# Fitting a minibinder to thioredoxin 2

How does a small protein grip a surface made largely of loops, where oily side chains lie beside charged arginines and exposed backbone? That is the problem posed by this site on thioredoxin 2 from Escherichia coli O6:H1.

Target sequence: MNTVCTHCQAINRIPDDRIEDAAKCGRCGHDLFDGEVINATGETLDKLLKDDLPVVIDFWAPWCGPCRNFAPIFEDVAQERSGKVRFVKVNTEAERELSSRFGIRSIPTIMIFKNGQVVDMLNGAVPKAPFDSWLNESL

The starting binder, 63 residues long: DNYFLSKYFSKETQRKFEAKLQEKSKNGLLTREEMKAAIAEFFRQNGFSGKSLEVFLKDYFGE

This is the structural model for those sequences.
Amino acid sequence: MNTVCTHCQAINRIPDDRIEDAAKCGRCGHDLFDGEVINATGETLDKLLKDDLPVVIDFWAPWCGPCRNFAPIFEDVAQERSGKVRFVKVNTEAERELSSRFGIRSIPTIMIFKNGQVVDMLNGAVPKAPFDSWLNESL
Amino acid sequence: DNYFLSKYFSKETQRKFEAKLQEKSKNGLLTREEMKAAIAEFFRQNGFSGKSLEVFLKDYFGE
């Protein structure tokens, strides 16, 4: 499978049976699966979406109270699903063009991408159990 | 769903608030200042006090 390095966006080919073996990026040496939420910008998002893993994006803003309440839930799930799903966040204050491109009209908005295409979305902050259930149904 | 709003609003008021924001954002995501204005308008139209608005804004915007 092909996965995108979260640090340098190089595409790395990994045998499917080696994903759980703490693989490192062949270009920059960064761990490919560190359980961290990835900050994306207009310069990096299209590269990140080339990942063969599903990509889940949190569109948020620093001033948004509900967004701040959801962030730790998103981070926890990212740690739990490392190596199976990519978790990305987009700061809509910094990336107005991205929010327009994806038709974001409220925050937080969570979108699931497979093969570079939106396959589902969720509007609003939710508790962890409903978020986990939604991911299980949509991934 | 939105437990932030439940600190301030009944379920009915939450639905009204969300409906107002959906209408205000029909042409795109509200900016920070547009959100402040929408919240202030909502509070005024629903009879909330200026003090309750001040408390809500400080919490919502992290100020």

All structures here are computed, and every verdict on binding is a prediction, not a measurement. Each variant mutates the baseline, the best binder so far, and replaces it only by coming out ahead.

## Leucine 29 to tryptophan

Does a larger side chain suit this binder loop?

Prediction: The variant comes out far behind. Leu29 nestles against the target's Thr92 and the stretch from Ile104 to Ile107. With tryptophan the binder cannot be placed reliably, suggesting that the ring is too bulky.

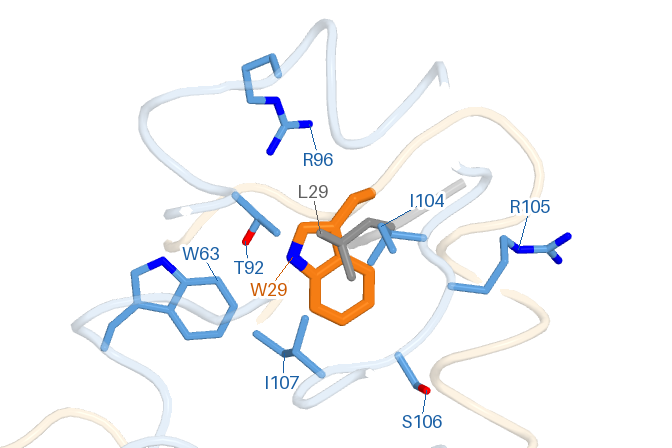
Leucine 29 (gray) to tryptophan (orange), with target residues in blue, including Thr92 and Ile104. The close-ups each come from a single predicted structure, whose polar contacts are dashed; some don't hold up in repeat predictions, and the text doesn't count them.

## Phenylalanine 4 to isoleucine

Can a branched chain replace a ring in the first helix?

Prediction: Isoleucine falls behind. Phe4 rests on the target's Gly65 and Pro66, while Ile4 reaches only Gly65. A flat ring probably covers this patch better.

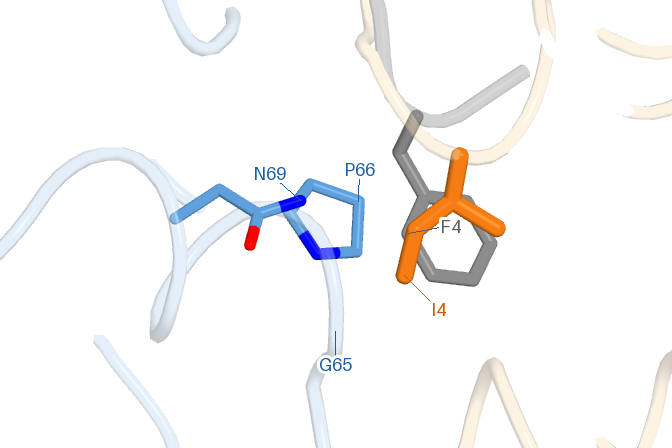
Phenylalanine 4 to isoleucine, beside target Gly65, Pro66 and Asn69.

## Glutamine 22 to valine

What does valine do in the second helix?

Prediction: It finishes about level. The backbone of Gln22 hydrogen-bonds to target Arg105, whereas Val22 makes no lasting contact, so that bond seems dispensable.

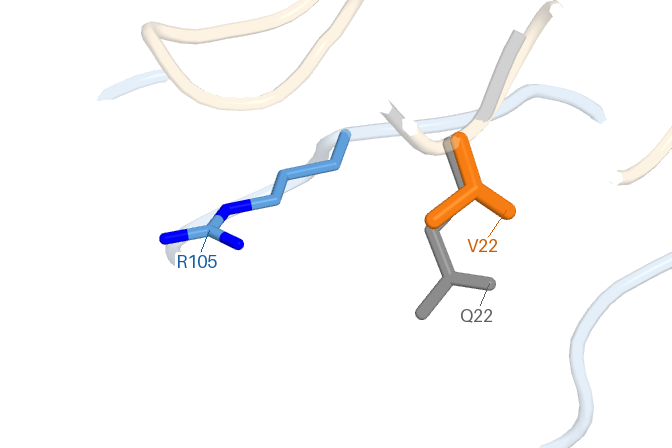
Glutamine 22 to valine, near target Arg105.

## Lysine 20 to phenylalanine

What if a charge on that helix becomes a ring?

Prediction: This variant comes out ahead, and Phe20 joins the baseline. Neither residue steadily touches the target, and binder Ser25 stops resting against target Arg105. The contacts do not explain the gain.

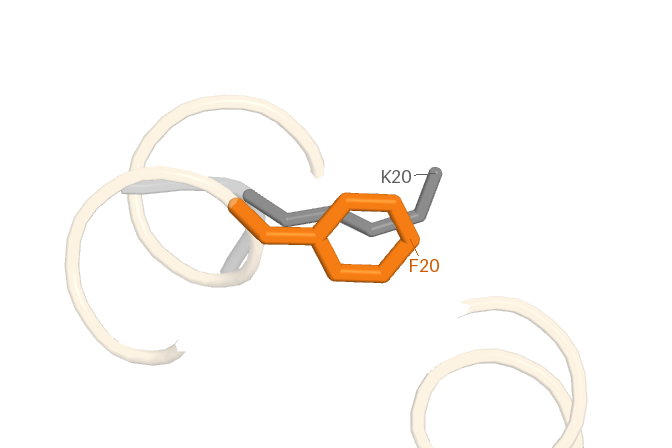
Lysine 20 to phenylalanine, with no target residue close enough to show.

## Threonine 31 to aspartate

How does a negative charge fare in the binder loop?

Prediction: The result is roughly a tie, so threonine stays. Thr31 grazes the target's Trp63 and Arg96. Aspartate also brushes target Glu93, but forms no salt bridge with the arginine.

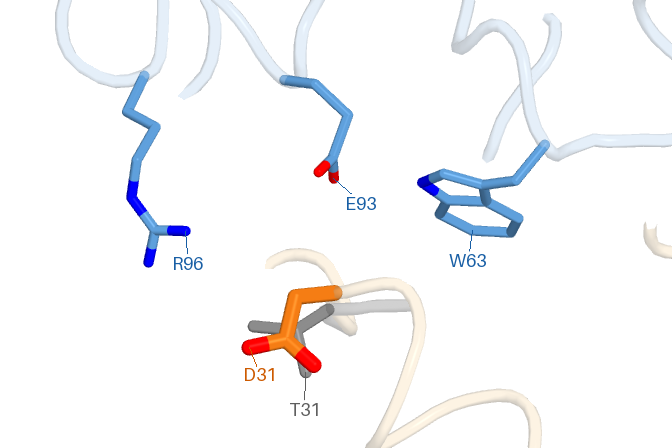
Threonine 31 to aspartate, near target Trp63, Glu93 and Arg96.

## Phenylalanine 4 to tryptophan

Does a larger ring suit the first helix?

Prediction: Tryptophan moves ahead and is kept. It holds the contacts with target Gly65 and Pro66 and extends to Asn69, so broader coverage plausibly helps. Elsewhere, binder Tyr3 gains a backbone hydrogen bond with target Ala125, while binder Ser25 and Tyr60 settle against target Arg105 and Cys64, respectively.

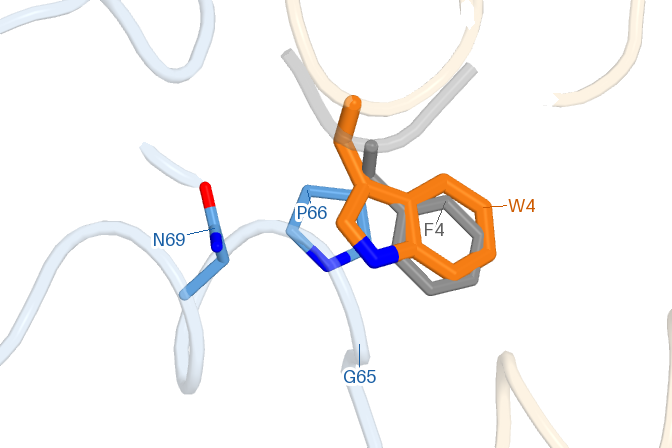
Phenylalanine 4 to tryptophan, beside target Gly65, Pro66 and Asn69.

## Arginine 32 to isoleucine

What happens with a branched hydrocarbon in the third helix?

Prediction: The design drops far behind. Arg32 lies against target Trp63, but the variant has no dependable docking position. Isoleucine branches close to the backbone and may fit awkwardly here.

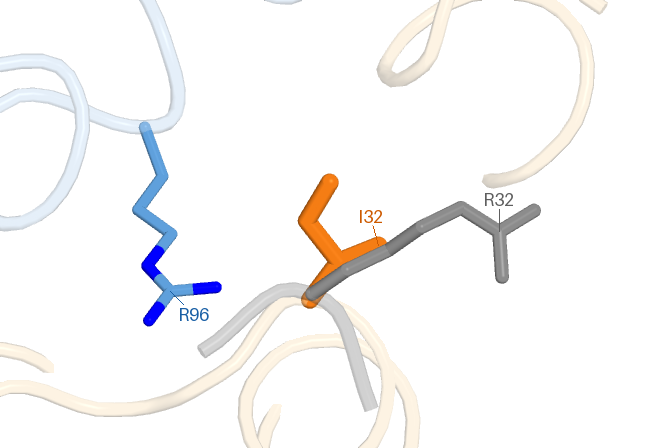
Arginine 32 to isoleucine, with the old binder overlaid on the new pose near target Arg96.

## Leucine 29 to tyrosine

Would a single ring work in this loop?

Prediction: Tyrosine lands far behind. Leucine's contacts around target Thr92 and Ile104 give way to an uncertain binder placement. As with tryptophan, the shape appears to be a poor match.

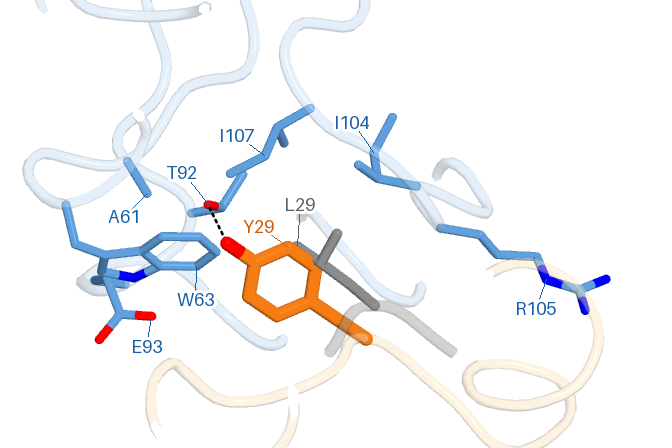
Leucine 29 to tyrosine, among target residues including Thr92, Ile104 and Ile107.

## Serine 25 to alanine

Does this hydroxyl in the second helix matter?

Prediction: Alanine runs about even and is not kept. It still touches target Arg105 but loses serine's hydrogen bonds to it. Binder Asn2 takes over from Tyr3 in bonding to target Ala125, and Tyr3 meets target Asn69, shifts that may compensate.

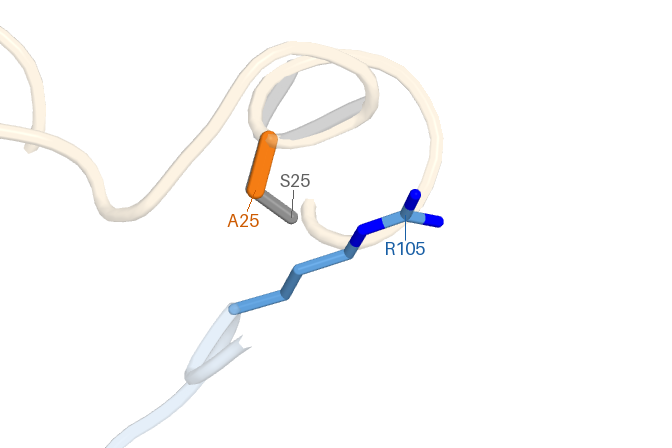
Serine 25 to alanine, beside target Arg105.

## Lysine 26 to alanine

What comes of trimming this loop residue?

Prediction: Little changes. Either side chain only skims target Arg105, so lysine seems to contribute little. Binder Tyr3 loses its backbone bond to target Ala125 without evident cost.

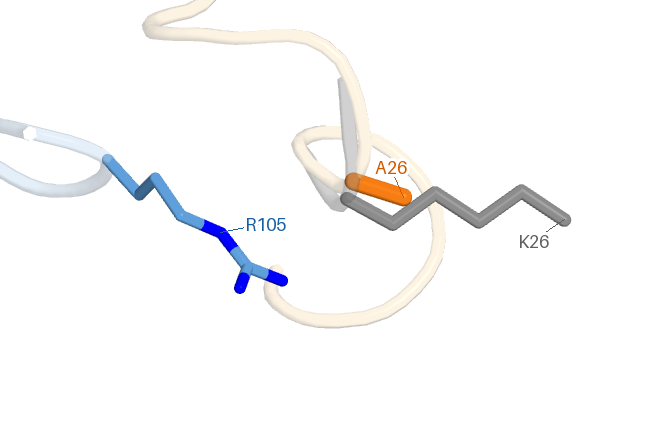
Lysine 26 to alanine, near target Arg105.

## Arginine 32 to alanine

Can a methyl group stand in for arginine?

Prediction: The variant keeps pace with the baseline. Like arginine, alanine contacts target Trp63. Isoleucine's setback therefore probably reflects its shape more than the missing charge.

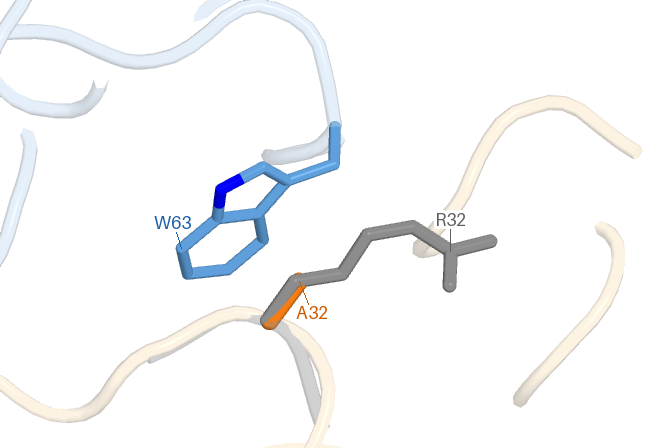
Arginine 32 to alanine, beside target Trp63.

## Glutamine 22 to methionine

How does a flexible, nonpolar chain fare here?

Prediction: Methionine edges slightly ahead and enters the baseline. The backbone hydrogen bond to target Arg105 persists and no new contact appears, leaving the small gain unexplained.

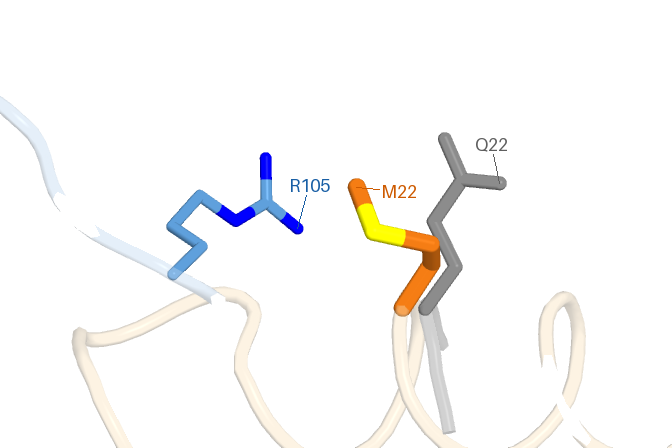
Glutamine 22 to methionine, near target Arg105.

## Serine 25 to threonine

What does an extra methyl group do?

Prediction: It puts the design behind. Threonine still touches and hydrogen-bonds to target Arg105, but its hydroxyl no longer bonds to that residue's backbone. Since alanine loses that bond harmlessly, branching is the likelier problem.

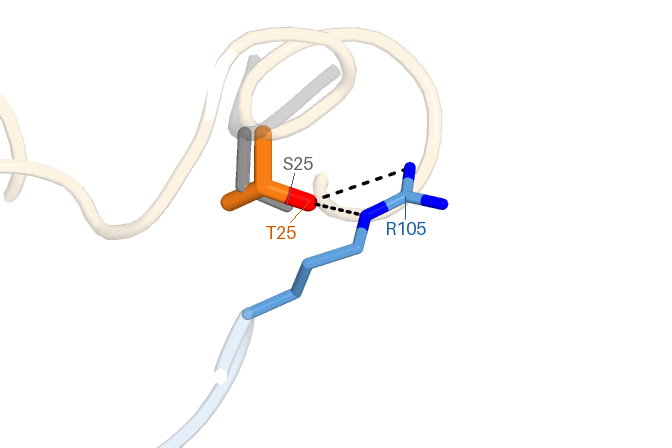
Serine 25 to threonine, beside target Arg105.

## Threonine 31 to aspartate and alanine 40 to isoleucine

How do these loop and third-helix mutations combine?

Prediction: The pair comes out slightly ahead, and both carry forward. Position 31 still grazes target Trp63, Glu93 and Arg96, while position 40 has no lasting target contact either way. Aspartate's earlier tie hints at a role for Ile40, but that mutation is not tested alone.

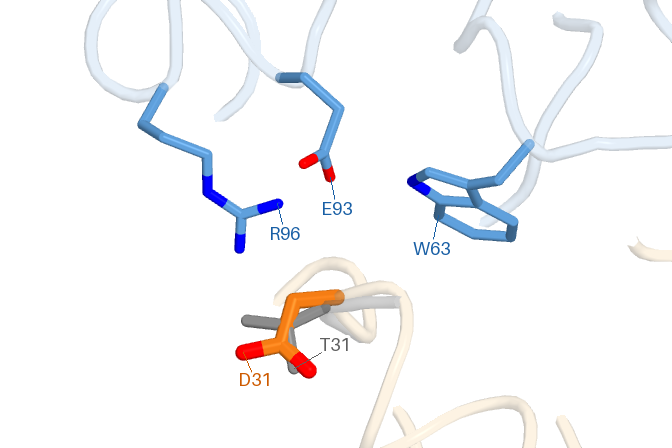
Threonine 31 to aspartate, with target Trp63, Glu93 and Arg96.

## Asparagine 2 to methionine

Does a greasier residue suit the binder's N-terminus?

Prediction: This variant trails the baseline. Asn2 sits against target Gly124, whereas methionine only brushes Gly124 and Ala125. Binder Tyr3 also loses its backbone bond to Ala125, suggesting a looser fit at this end.

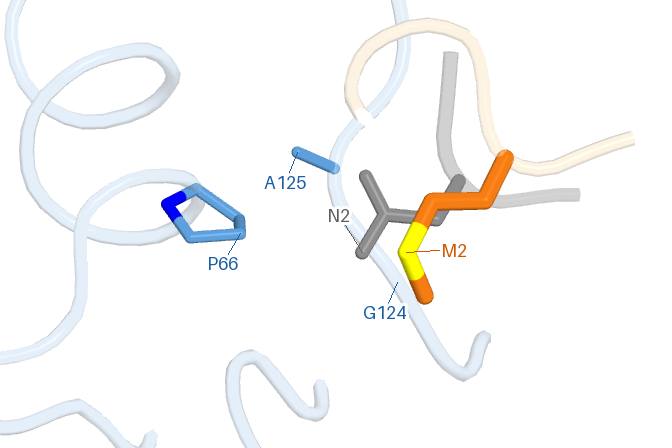
Asparagine 2 to methionine, near target Pro66, Gly124 and Ala125.

## Leucine 29 to glutamate

What if this loop position carries a charge?

Prediction: Glutamate finishes far behind. It keeps most of leucine's contacts and adds hydrogen bonds, including to target Thr92 and Ser99, plus a salt bridge to target Arg96. These may not repay the cost of stripping water from a charge. The binder's N-terminal contacts also rearrange, and its Ser25 loses a bond to the backbone of target Arg105.

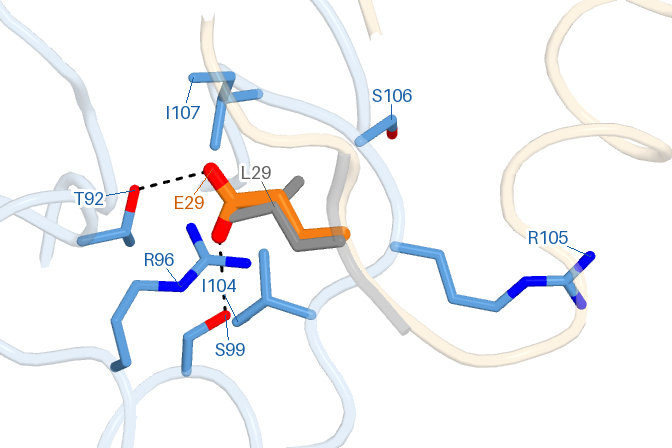
Leucine 29 to glutamate, among target residues including Thr92, Arg96 and Ser99.

## Aspartate 31 to serine

Does this position need its charge?

Prediction: Serine draws about level, so aspartate remains. Light contacts with target Trp63 and Arg96 survive, while the one with Glu93 goes. Binder Leu29 gains a backbone bond to target Ile104, and binder Asn2 leaves target Gly124. The charge appears optional.

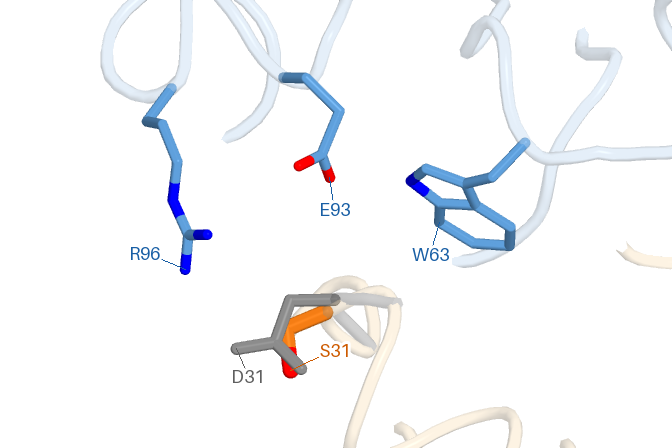
Aspartate 31 to serine, near target Trp63, Glu93 and Arg96.

## Tyrosine 3 to threonine

Can the first helix spare this ring?

Prediction: The designs are about even, and tyrosine stays. Threonine preserves the contact with target Pro127, which may suffice, although the backbone bond to target Ala125 disappears and binder Asn2 slips off target Gly124.

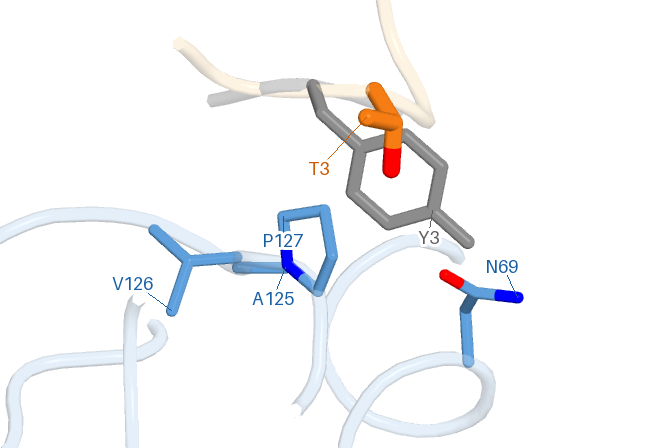
Tyrosine 3 to threonine, near target Asn69, Ala125, Val126 and Pro127.

## Asparagine 2 to isoleucine and tyrosine 60 to threonine

What follows from mutating both ends of the binder?

Prediction: The pair falls far behind. In the baseline, Asn2 meets target Gly124, while Tyr60 covers target Trp63, Cys64 and Pro66 and bonds through its backbone to Gly65 and Arg68. The variant has no trustworthy pose. Losing the ring is a plausible cause, but the mutations' effects cannot be separated.

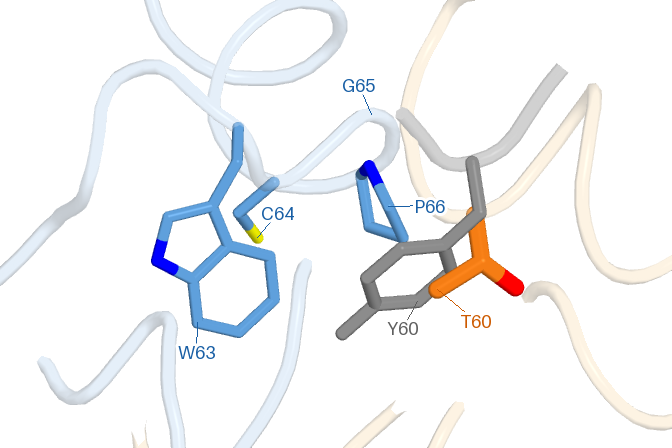
Tyrosine 60 to threonine, beside target Trp63, Cys64, Gly65 and Pro66.

## What this target wants

The best design comes out far ahead of the start in the prediction. It carries Trp4, Phe20, Met22, Asp31 and Ile40.

Final sequence: DNYWLSKYFSKETQRKFEAFLMEKSKNGLLDREEMKAAIIEFFRQNGFSGKSLEVFLKDYFGE

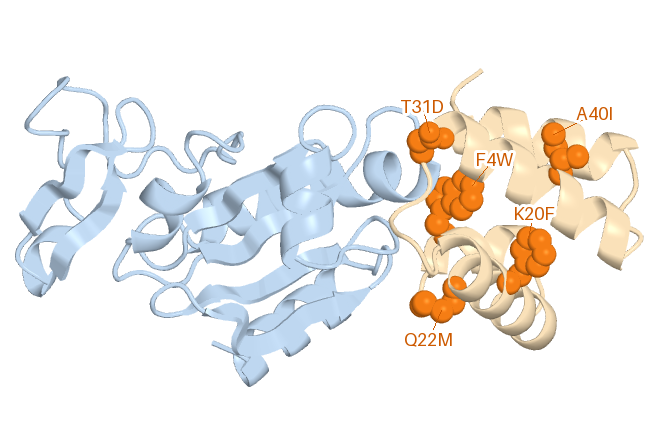
The final complex, with the target pale blue, the binder pale orange and side chains that differ from the start as orange spheres.

The predictions favor leucine at binder position 29, against target Thr92 and Ile104 to Ile107, and a broad ring at position 4, over target Gly65, Pro66 and Asn69. Binder Arg32, Met35, Tyr60 and Phe61 surround target Trp63, though alanine serves about as well at 32, and positions 35 and 61 are untested. Beside target Arg105, the preference is for serine or alanine at binder position 25 and, slightly, methionine at 22. Asparagine beats methionine at binder position 2, and Phe20 helps without steady target contact. Binder positions 3, 26 and 31 tolerate the mutations tried.

The predictions argue against rings or a negative charge at 29, isoleucine at 4 or 32, and threonine at 25, and they suggest caution in removing Tyr60. At this site, they appear to reward well-fitted nonpolar contact more than added hydrogen bonds.